Designing a Minibinder for Leucine-Rich Repeat-Containing Protein 57

The target was leucine-rich repeat-containing protein 57 from Rotaria, possibly a single domain of it. The site lay near the N-terminus of this sequence, where a short strand and its neighboring loops offered both hydrogen-bonding groups and hydrophobic side chains.

Target sequence: MVNLKNLSVRNNQIAQLPDCFGQLKKLENIQLAQNQLRSLPSSFASLNSLRQLVLSNNSFTTIPESILKLTNLQLLDLSSNQITQIPDQIQAIQVDELNLNDNRIAKISEHIRLCPRLKTLRIDRNNLALDTIPAGLLTDSNLSLLSYEGNRFDAKAFQGKEGYEQVIANWLI

Starting binder, 80 residues: SSNQELIIEDLPPENGEESELMKELRELIKEYEEFRKKMAEKREKNGKLSEEEEEEEKKETEEFMNKILKALVEVYLAFQ

Modelled complex:
């Protein structure tokens, strides 16, 4: 019995995955960093055992929609891609940790506050201005950690944003 | 820069009685590893690859990976 749970195809210059990839339904951990991926096959939505997905250092310009339906996904790493925004559809994502460091994000949908399980959001080194970060991310979310270094505002300016104290209170628990 | 990886955990160890699908998968993986070794030796001998050689390497790598991943799916489905 082949019980494939872990697959790493790191740094292999892959531009696309075959459509049949979603048939590997017992996969729990997938490492695909340092490739040239711009999309995932729609069958990725069938990987219901997936817990960790590393897609850092690829060529994504958007968050792939196929991963939004993955109910057991805990960690999604999309750092070092070319993503320009966090869209309304983000509210469906089920992860605990979302790493979007080192992208080109200039807009965050207010729907981010509706993510059911999101505790850690990393948005270091993007293109965010202070007023483009939705107040609901700080006032109405359950985040335990938000990283934001290296955007178009400094830490002092961020500390004055509505909801900052709410986020700090969550971190103390 | 040099950490190309293909790690497929939970595959049964190689033996002499394995299925034809598993043999095909292992042969593809071995061919890919030989290809990577050849490209590494070419870089060592010449210092770097030309733009044409880099494009050919990318194309061949993608072809290998597509074949390996499809063969992996076939093995997985056969042993369900």
């Amino acid at each position: 019995m082949v019980n494939l749970k872990n697959l790493s195809v790191r740094n292999n210059q892959i531009a696309q995955l075959p459509d049949c990839f979603g048939q590997l339904k017992k996969l729990e951990n997938i490492q695909l960093a340092q490739n040239q991926l711009r999309s995932l096959p729609s069958s990725f939505a069938s990987l219901n055992s997936l817990r960790q997905l590393v897609l850092s250092n690829n060529s994504f310009t958007t968050i792939p929609e196929s991963i939004l339906k993955l109910t057991n996904l805990q960690l999604l790493d999309l750092s070092s891609n070319q993503i320009t925004q966090i869209p309304d559809q983000i509210q469906a994502i089920q992860v605990d940790e979302l790493n979007l460091n080192d992208n080109r994000i200039a807009k965050i949908s207010e729907h981010i506050r509706l993510c059911p399980r999101l505790k850690t959001l990393r948005i270091d080194r993007n293109n965010l201005a202070l007023d483009t970060i939705p107040a609901g991310l700080l006032t109405d979310s359950n985040l335990s950690l938000l990283s934001y270094e290296g955007n178009r505002f400094d830490a002092k300016a961020f500390q004055g944003k509505e909801g900052y104290e709410q986020v700090i209170a969550n971190w103390l628990i | 820069s040099s950490n190309q990886e293909l790690i497929i955990e939970d595959l049964p160890p190689e033996n002499g009685e394995e299925s034809e699908l598993m043999k095909e998968l292992r042969e593809l993986i071995k061919e890919y590893e030989e290809f990577r070794k050849k490209m590494a030796e070419k870089r060592e001998k010449n210092g770097k690859l030309s733009e044409e050689e880099e494009e050919e390497e990318k194309k061949e790598t993608e072809e290998f990976m597509n074949k390996i991943l499809k063969a992996l799916v076939e093995v997985y489905l056969a042993f369900q």

The binder's N-terminal loop ran along target residues Asn6 to Arg10, pairing backbone to backbone. Its first helix reached target Asn12, and its second covered a patch including target Leu4, Leu7, Pro18, Cys20 and Leu24. All structures and effects on binding were computed, not measured. Each trial was compared with the working design, the best sequence up to that point.

The first trial, F79M, replaced a phenylalanine at the end of the binder's second helix that rested on target Val2. It left the modelled stability of the complex about the same and was not kept. Methionine reached target Met1 as well as Val2, while binder Tyr76 lost its contact with Gln23 and its hydrogen bond to the Lys26 backbone. The ring at position 79 appeared dispensable.

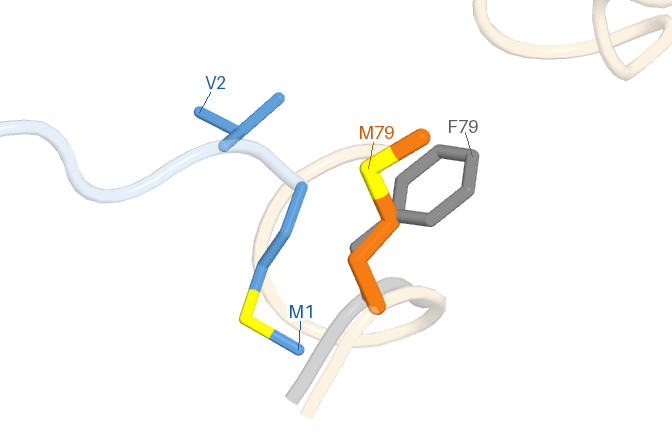
F79M beside target Met1 and Val2, with the old side chain gray, the new one orange and target residues blue. The close-ups each come from a single predicted structure, whose polar contacts are dashed; the description keeps to bonds found in a majority of the models.

Y76N altered binder Tyr76, which lay against target Gln23, Leu24 and Lys26 and hydrogen-bonded to the Lys26 backbone. Predicted binding became weaker. Asparagine retained only the Leu24 contact, probably because it was too short to span the surface that the ring had covered.

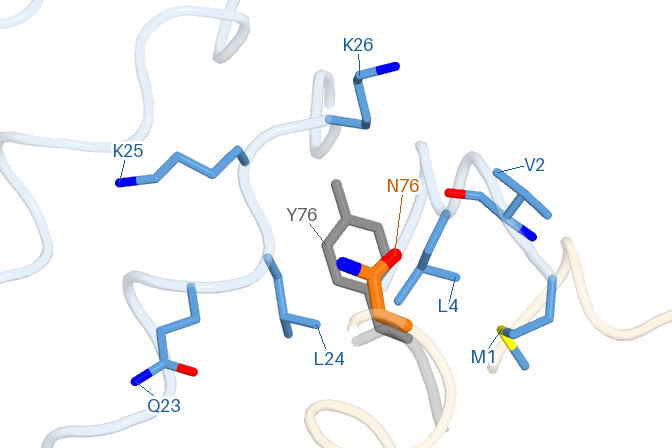
Y76N with target residues including Gln23, Leu24 and Lys26.

Y32W changed the tyrosine in the first helix that touched and hydrogen-bonded to target Asn12. The variant showed a computed gain in affinity and became the working design. Tryptophan itself only grazed Asn12, but binder Met22 now met target Met1 and binder Leu77 met Gln23. Binder Gln4 and Asp10 lost their links to Asn11 and Lys5. The larger ring may have adjusted how the helices sat, although its own contacts did not explain the gain.

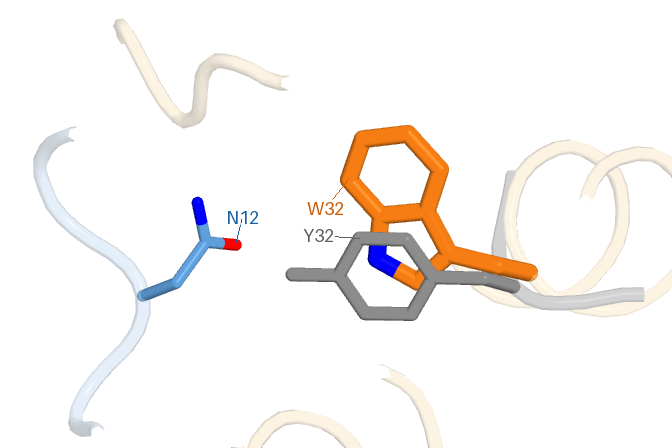
Y32W beside target Asn12.

E9A+D10E changed adjacent loop residues. Binder Glu9 lay against target Asn6 and bonded to it through both backbone and side-chain groups, whereas Asp10 only brushed the target's first few residues. Compared with the working design, the pair lost predicted affinity. Glu10 reached target Asn3 and the Lys5 backbone, but Ala9 scarcely met Asn6. Loss of the Asn6 anchor was a plausible cause, though the mutations were not tested separately.

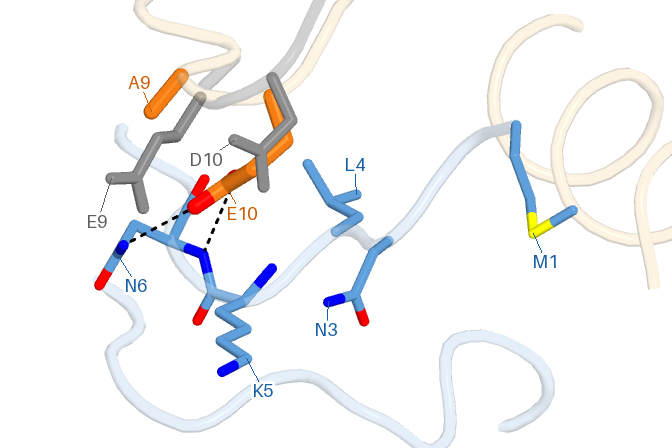
E9A+D10E with target Met1, Asn3, Leu4, Lys5 and Asn6.

F79D placed a negative charge where binder Phe79 touched target Val2. The modelled complex was about as stable as before, and the mutation was set aside. Aspartate contacted Met1 and Val2 and hydrogen-bonded to the Val2 backbone. Its acceptance, like that of methionine, suggested an exposed position at the edge of the interface.

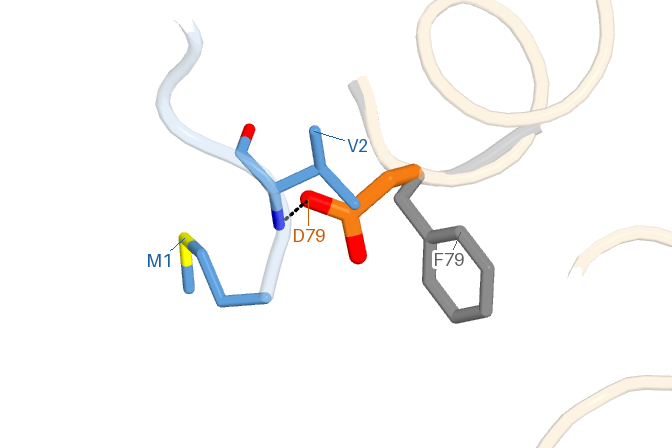
F79D beside target Met1 and Val2.

V73L enlarged a valine in the second helix that sat against target Cys20, Gln23 and Leu24. Binding was predicted to be much weaker. Leucine touched the same residues, but binder Leu72 lost target Leu7, Tyr76 lost Gln23, and Glu9 lost its backbone pairing with Asn6. An extra carbon in a snug space probably displaced the helix and disturbed the loop as well.

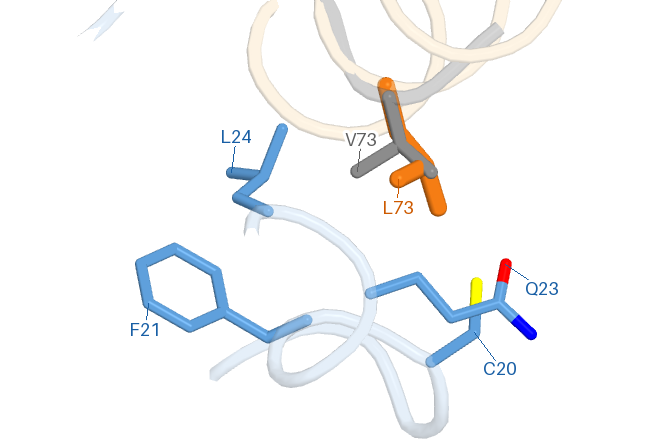
V73L with target Cys20, Phe21, Gln23 and Leu24.

F64V+F79Y combined changes at binder Phe64, which had no consistent target contact, and Phe79, which touched Val2. The variant gained predicted affinity and became the working design, retaining Y32W. Val64 remained off the interface and Tyr79 stayed on Val2. Elsewhere, binder Gln4 recovered target Asn11, Glu9 added a hydrogen bond to the Asn6 backbone, and Trp32 formed one to Asn12. A subtle repacking could have produced these gains, but neither mutation could be credited alone.

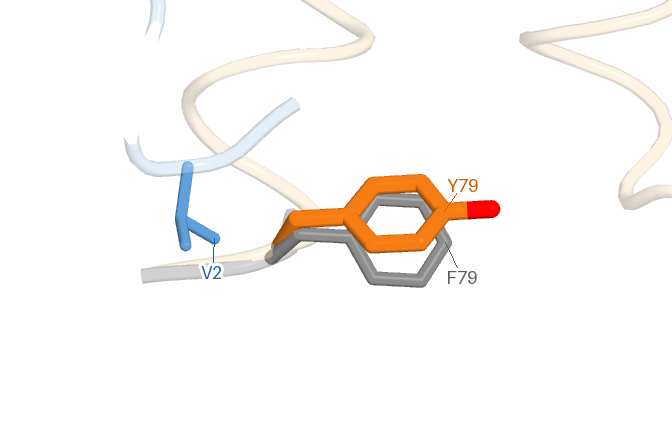
The F79Y mutation beside target Val2.

I8A+K70F replaced binder Ile8, which lightly touched target Leu4, Asn6 and Leu7, and Lys70, which rested on Pro18. Relative to the working design, computed affinity fell sharply. Ala8 kept the faint contacts, Phe70 only skimmed Pro18, and binder Glu9 lost its bond to the Asn6 backbone. Reduced support for the loop or poorer coverage of Pro18 could each have contributed.

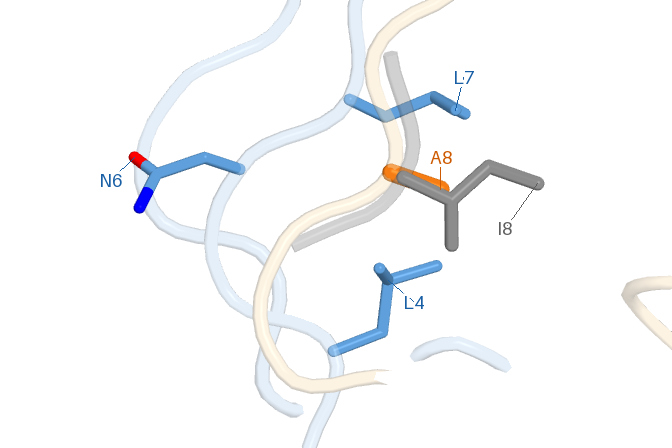
The I8A mutation with target Leu4, Asn6 and Leu7.

E5Q+I8Y changed Ile8 again, together with binder Glu5. The glutamate hydrogen-bonded to target Ser8, bonded through its backbone to Asn12, and held Arg10 by backbone pairing, packing and a salt bridge. The pair strongly destabilized the modelled complex. Gln5 kept everything but the salt bridge, and Tyr8 remained in slight contact. However, binder Glu9 lost its backbone pairing with Asn6, Trp32 its packing on Asn12, and Tyr76 its contact with Gln23. This trial alone could not distinguish lost charge from added bulk.

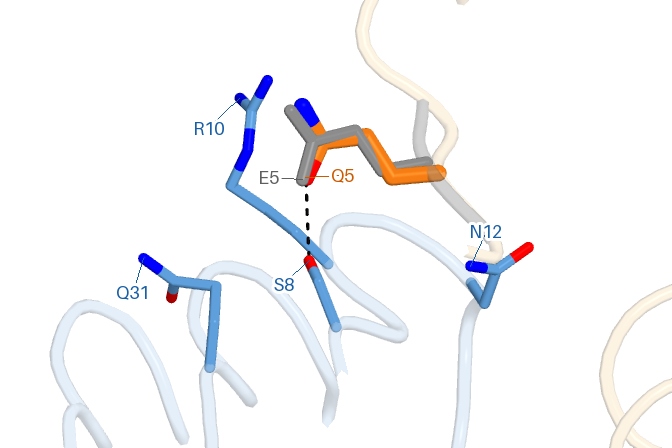
The E5Q mutation with target Ser8, Arg10, Asn12 and Gln31.

L11D introduced a charge at a loop leucine that just brushed target Met1. The expected effect was weaker binding. Asp11 had only faint contact with Met1 and Asn3. Binder Ile8 and Asp10 picked up contacts with Met1, while Glu9 lost its bond to the Asn6 backbone. The leucine may have helped to position the loop.

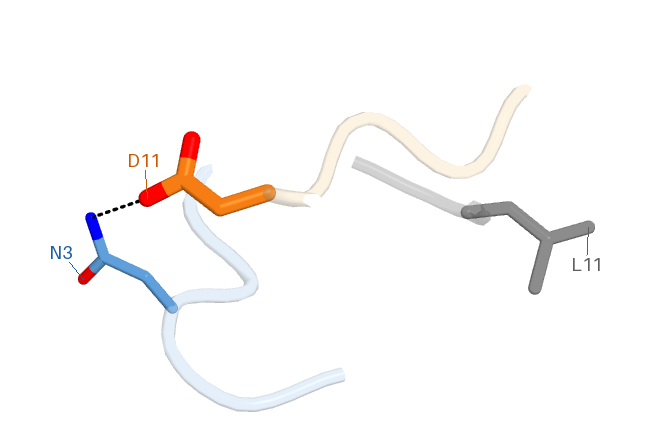
L11D near target Asn3, with the old binder superimposed on the new pose.

L77Y put an aromatic ring in place of binder Leu77, which lay against target Gln23. The variant showed a loss in predicted affinity. Tyrosine kept that contact, and binder Glu62 and Tyr76 gained contacts with Gln13 and Leu4, while the salt bridge from Glu5 to Arg10 disappeared. The local contacts offered no clear explanation.

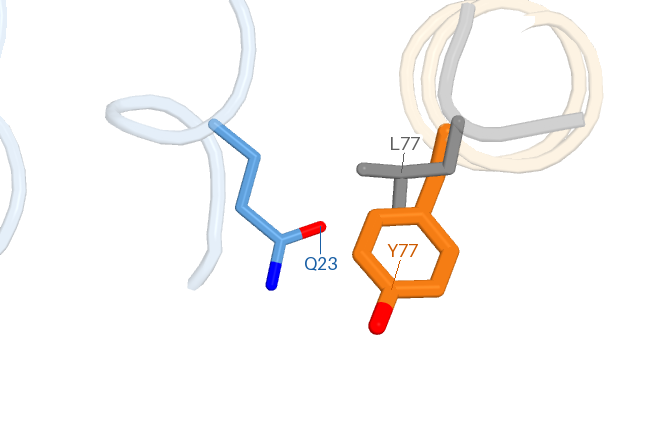
L77Y beside target Gln23.

E5Q was next made alone, removing the charge from the binder residue that engaged target Ser8, Arg10 and Asn12. Computed affinity was essentially that of the working design, which was retained. Glutamine preserved the hydrogen bonds and the packing on Arg10, although the salt bridge was gone and binder Gln4 slipped off Asn11. Shape and hydrogen bonding therefore seemed to matter more than charge, which pointed to I8Y as the main liability in the earlier pair.

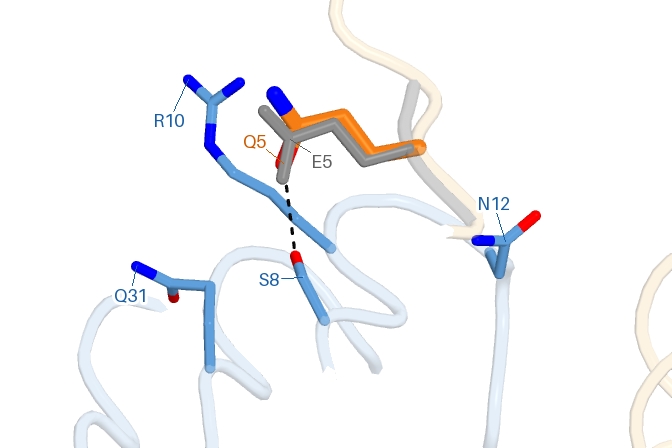
E5Q with target Ser8, Arg10, Asn12 and Gln31.

E5K reversed the charge at the same position, next to target Ser8 and Arg10. It greatly destabilized the predicted complex. Lysine kept the backbone bonds to Arg10 and Asn12 but lost the Ser8 hydrogen bond, the packing on Arg10 and the salt bridge. Unlike glutamate or glutamine, its side chain could not accept a hydrogen bond, and it was probably also repelled by the arginine.

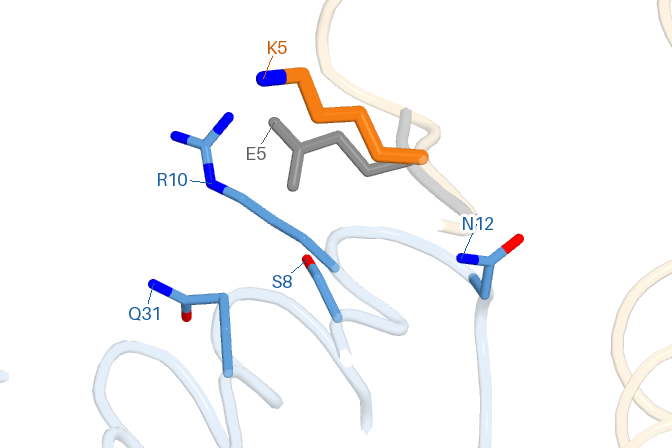
E5K with target Ser8, Arg10, Asn12 and Gln31.

I8T substituted a smaller, polar residue for the isoleucine that grazed target Leu4, Asn6 and Leu7. Modelled binding became much weaker. Threonine brushed only Leu7, binder Glu9 lost its backbone pairing and packing with Asn6, and Glu5 lost its salt bridge. Despite its slight target contact, Ile8 probably held the loop in register through its size and hydrophobic shape, a reading consistent with the alanine and tyrosine variants.

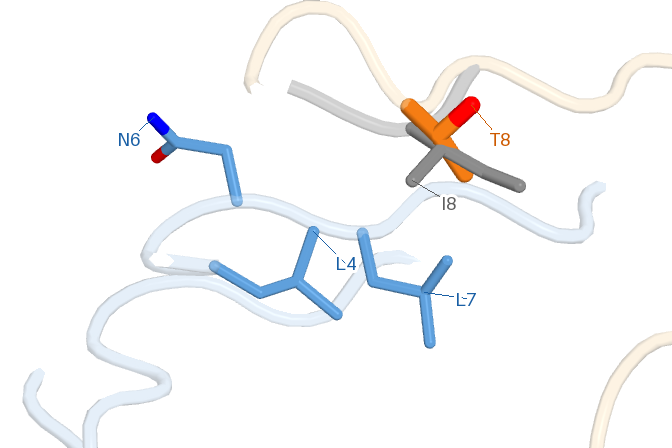
I8T with target Leu4, Asn6 and Leu7.

I7N+L72F altered binder Ile7, which lay on target Ser8 and paired with its backbone, and Leu72, which contacted Leu4 and Leu7. The variant showed a large loss in computed affinity. Asn7 kept the backbone pairing but not the packing, and Phe72 exchanged Leu7 for Leu24. Among other shifts, binder Met65 lost target Val9 and Glu9 lost its bond to the Asn6 backbone. Either the polar residue in the loop or the bulkier ring on the helix could have spoiled the fit.

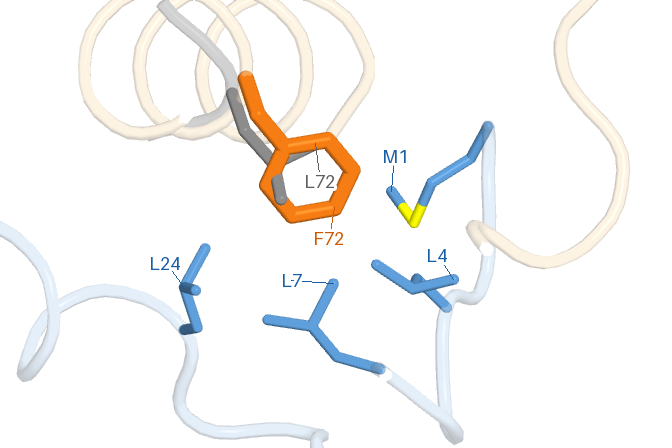
The L72F mutation with target Met1, Leu4, Leu7 and Leu24.

L77D replaced the binder leucine on target Gln23 with a short, charged residue. Predicted affinity was lower than for the working design. Aspartate hardly reached Gln23, and binder Glu9 lost its bond to the Asn6 backbone, though Glu62 gained Gln13. Taken with L77Y, this suggested that a medium-sized aliphatic side chain, which also favors a helix, suited the position.

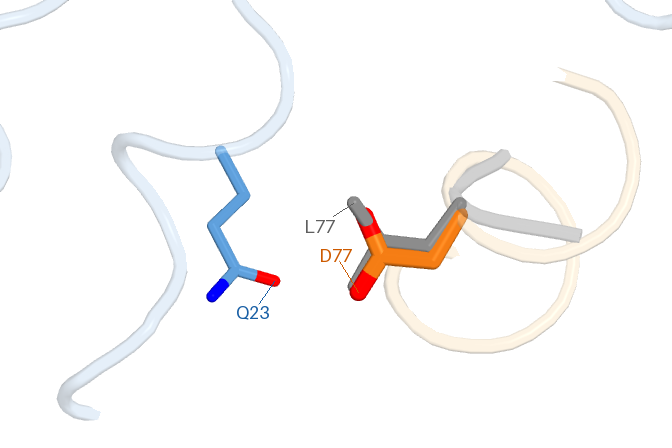
L77D beside target Gln23.

E5W placed a large ring where binder Glu5 engaged target Ser8, Arg10 and Asn12. The modelled complex was strongly destabilized. Tryptophan lay against Asn11 and kept the backbone bond to Asn12, but gave up Ser8 and Arg10 entirely, including the backbone pairing. New contacts from binder Leu6, Ile8 and Asp10 did not compensate. The ring was probably too bulky for this polar site.

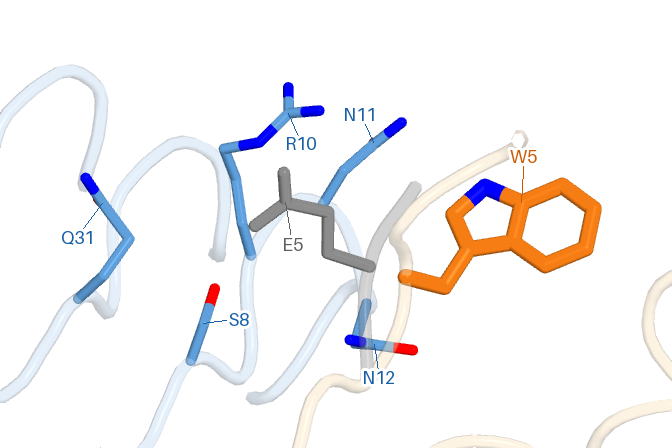
E5W with target Ser8, Arg10, Asn11, Asn12 and Gln31.

S1I+V73A changed the binder's first residue, which only skimmed target Asn11, and Val73, which sat on Cys20 and Leu24. Binding was predicted to be much weaker. Ile1 remained marginal, whereas Ala73 kept Cys20 but lost Leu24. Binder Leu69 gained Phe21, but Trp32 and Glu9 loosened their hold on Asn12 and Asn6. An underfilled space at position 73 was the likelier cause, although S1I could not be excluded.

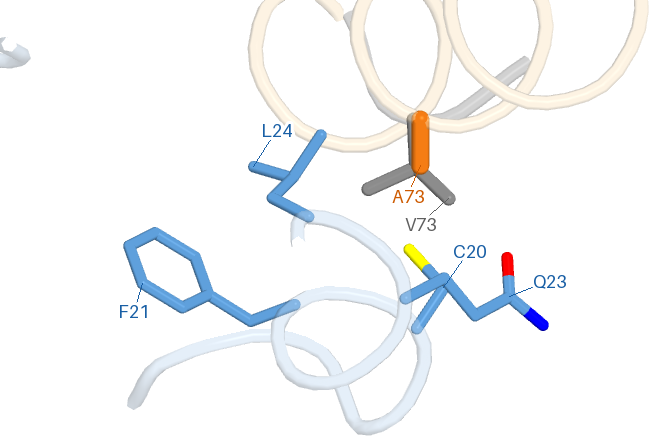
The V73A mutation with target Cys20, Phe21, Gln23 and Leu24.

The best design overall carried Y32W+F64V+F79Y. Its predicted binding was far better than that of the starting binder, and its interface was modelled with confidence.

Final sequence: SSNQELIIEDLPPENGEESELMKELRELIKEWEEFRKKMAEKREKNGKLSEEEEEEEKKETEEVMNKILKALVEVYLAYQ

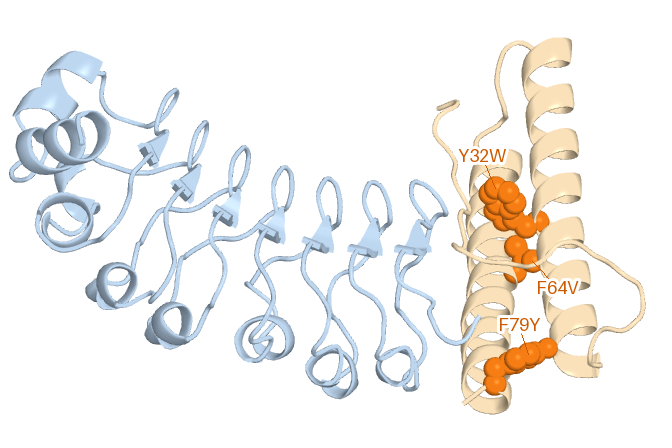
The final complex, with the target pale blue, the binder pale orange and side chains differing from the start shown as orange spheres.

For this target, the predictions favored a binder loop paired with the target strand through the backbones of positions 5, 7 and 9. Position 5 called for glutamate or glutamine, able to bond to target Ser8 and lie against Arg10, with lysine and tryptophan to be avoided. Ile8 and Leu11 were best retained despite their slight contacts. Ile7 and Glu9 also seemed worth keeping, although each was changed only as part of a pair.

On the helices, the predictions favored tryptophan at position 32 near target Asn12 and closely fitted hydrophobic side chains over the adjoining patch. These were valine rather than leucine at 73 against Cys20 and Leu24, a long aromatic residue at 76, leucine at 77 against Gln23 and, less certainly, leucine at 72 against Leu4 and Leu7. Binder Lys58, Thr61, Met65 and Leu69 completed this face but were never varied. Position 79 tolerated varied chemistry, and tyrosine there was favored in combination with Val64. The main things to avoid were extra bulk in the tightly packed center, short polar residues at 76 and 77, and changes that pulled the loop away from target Asn6.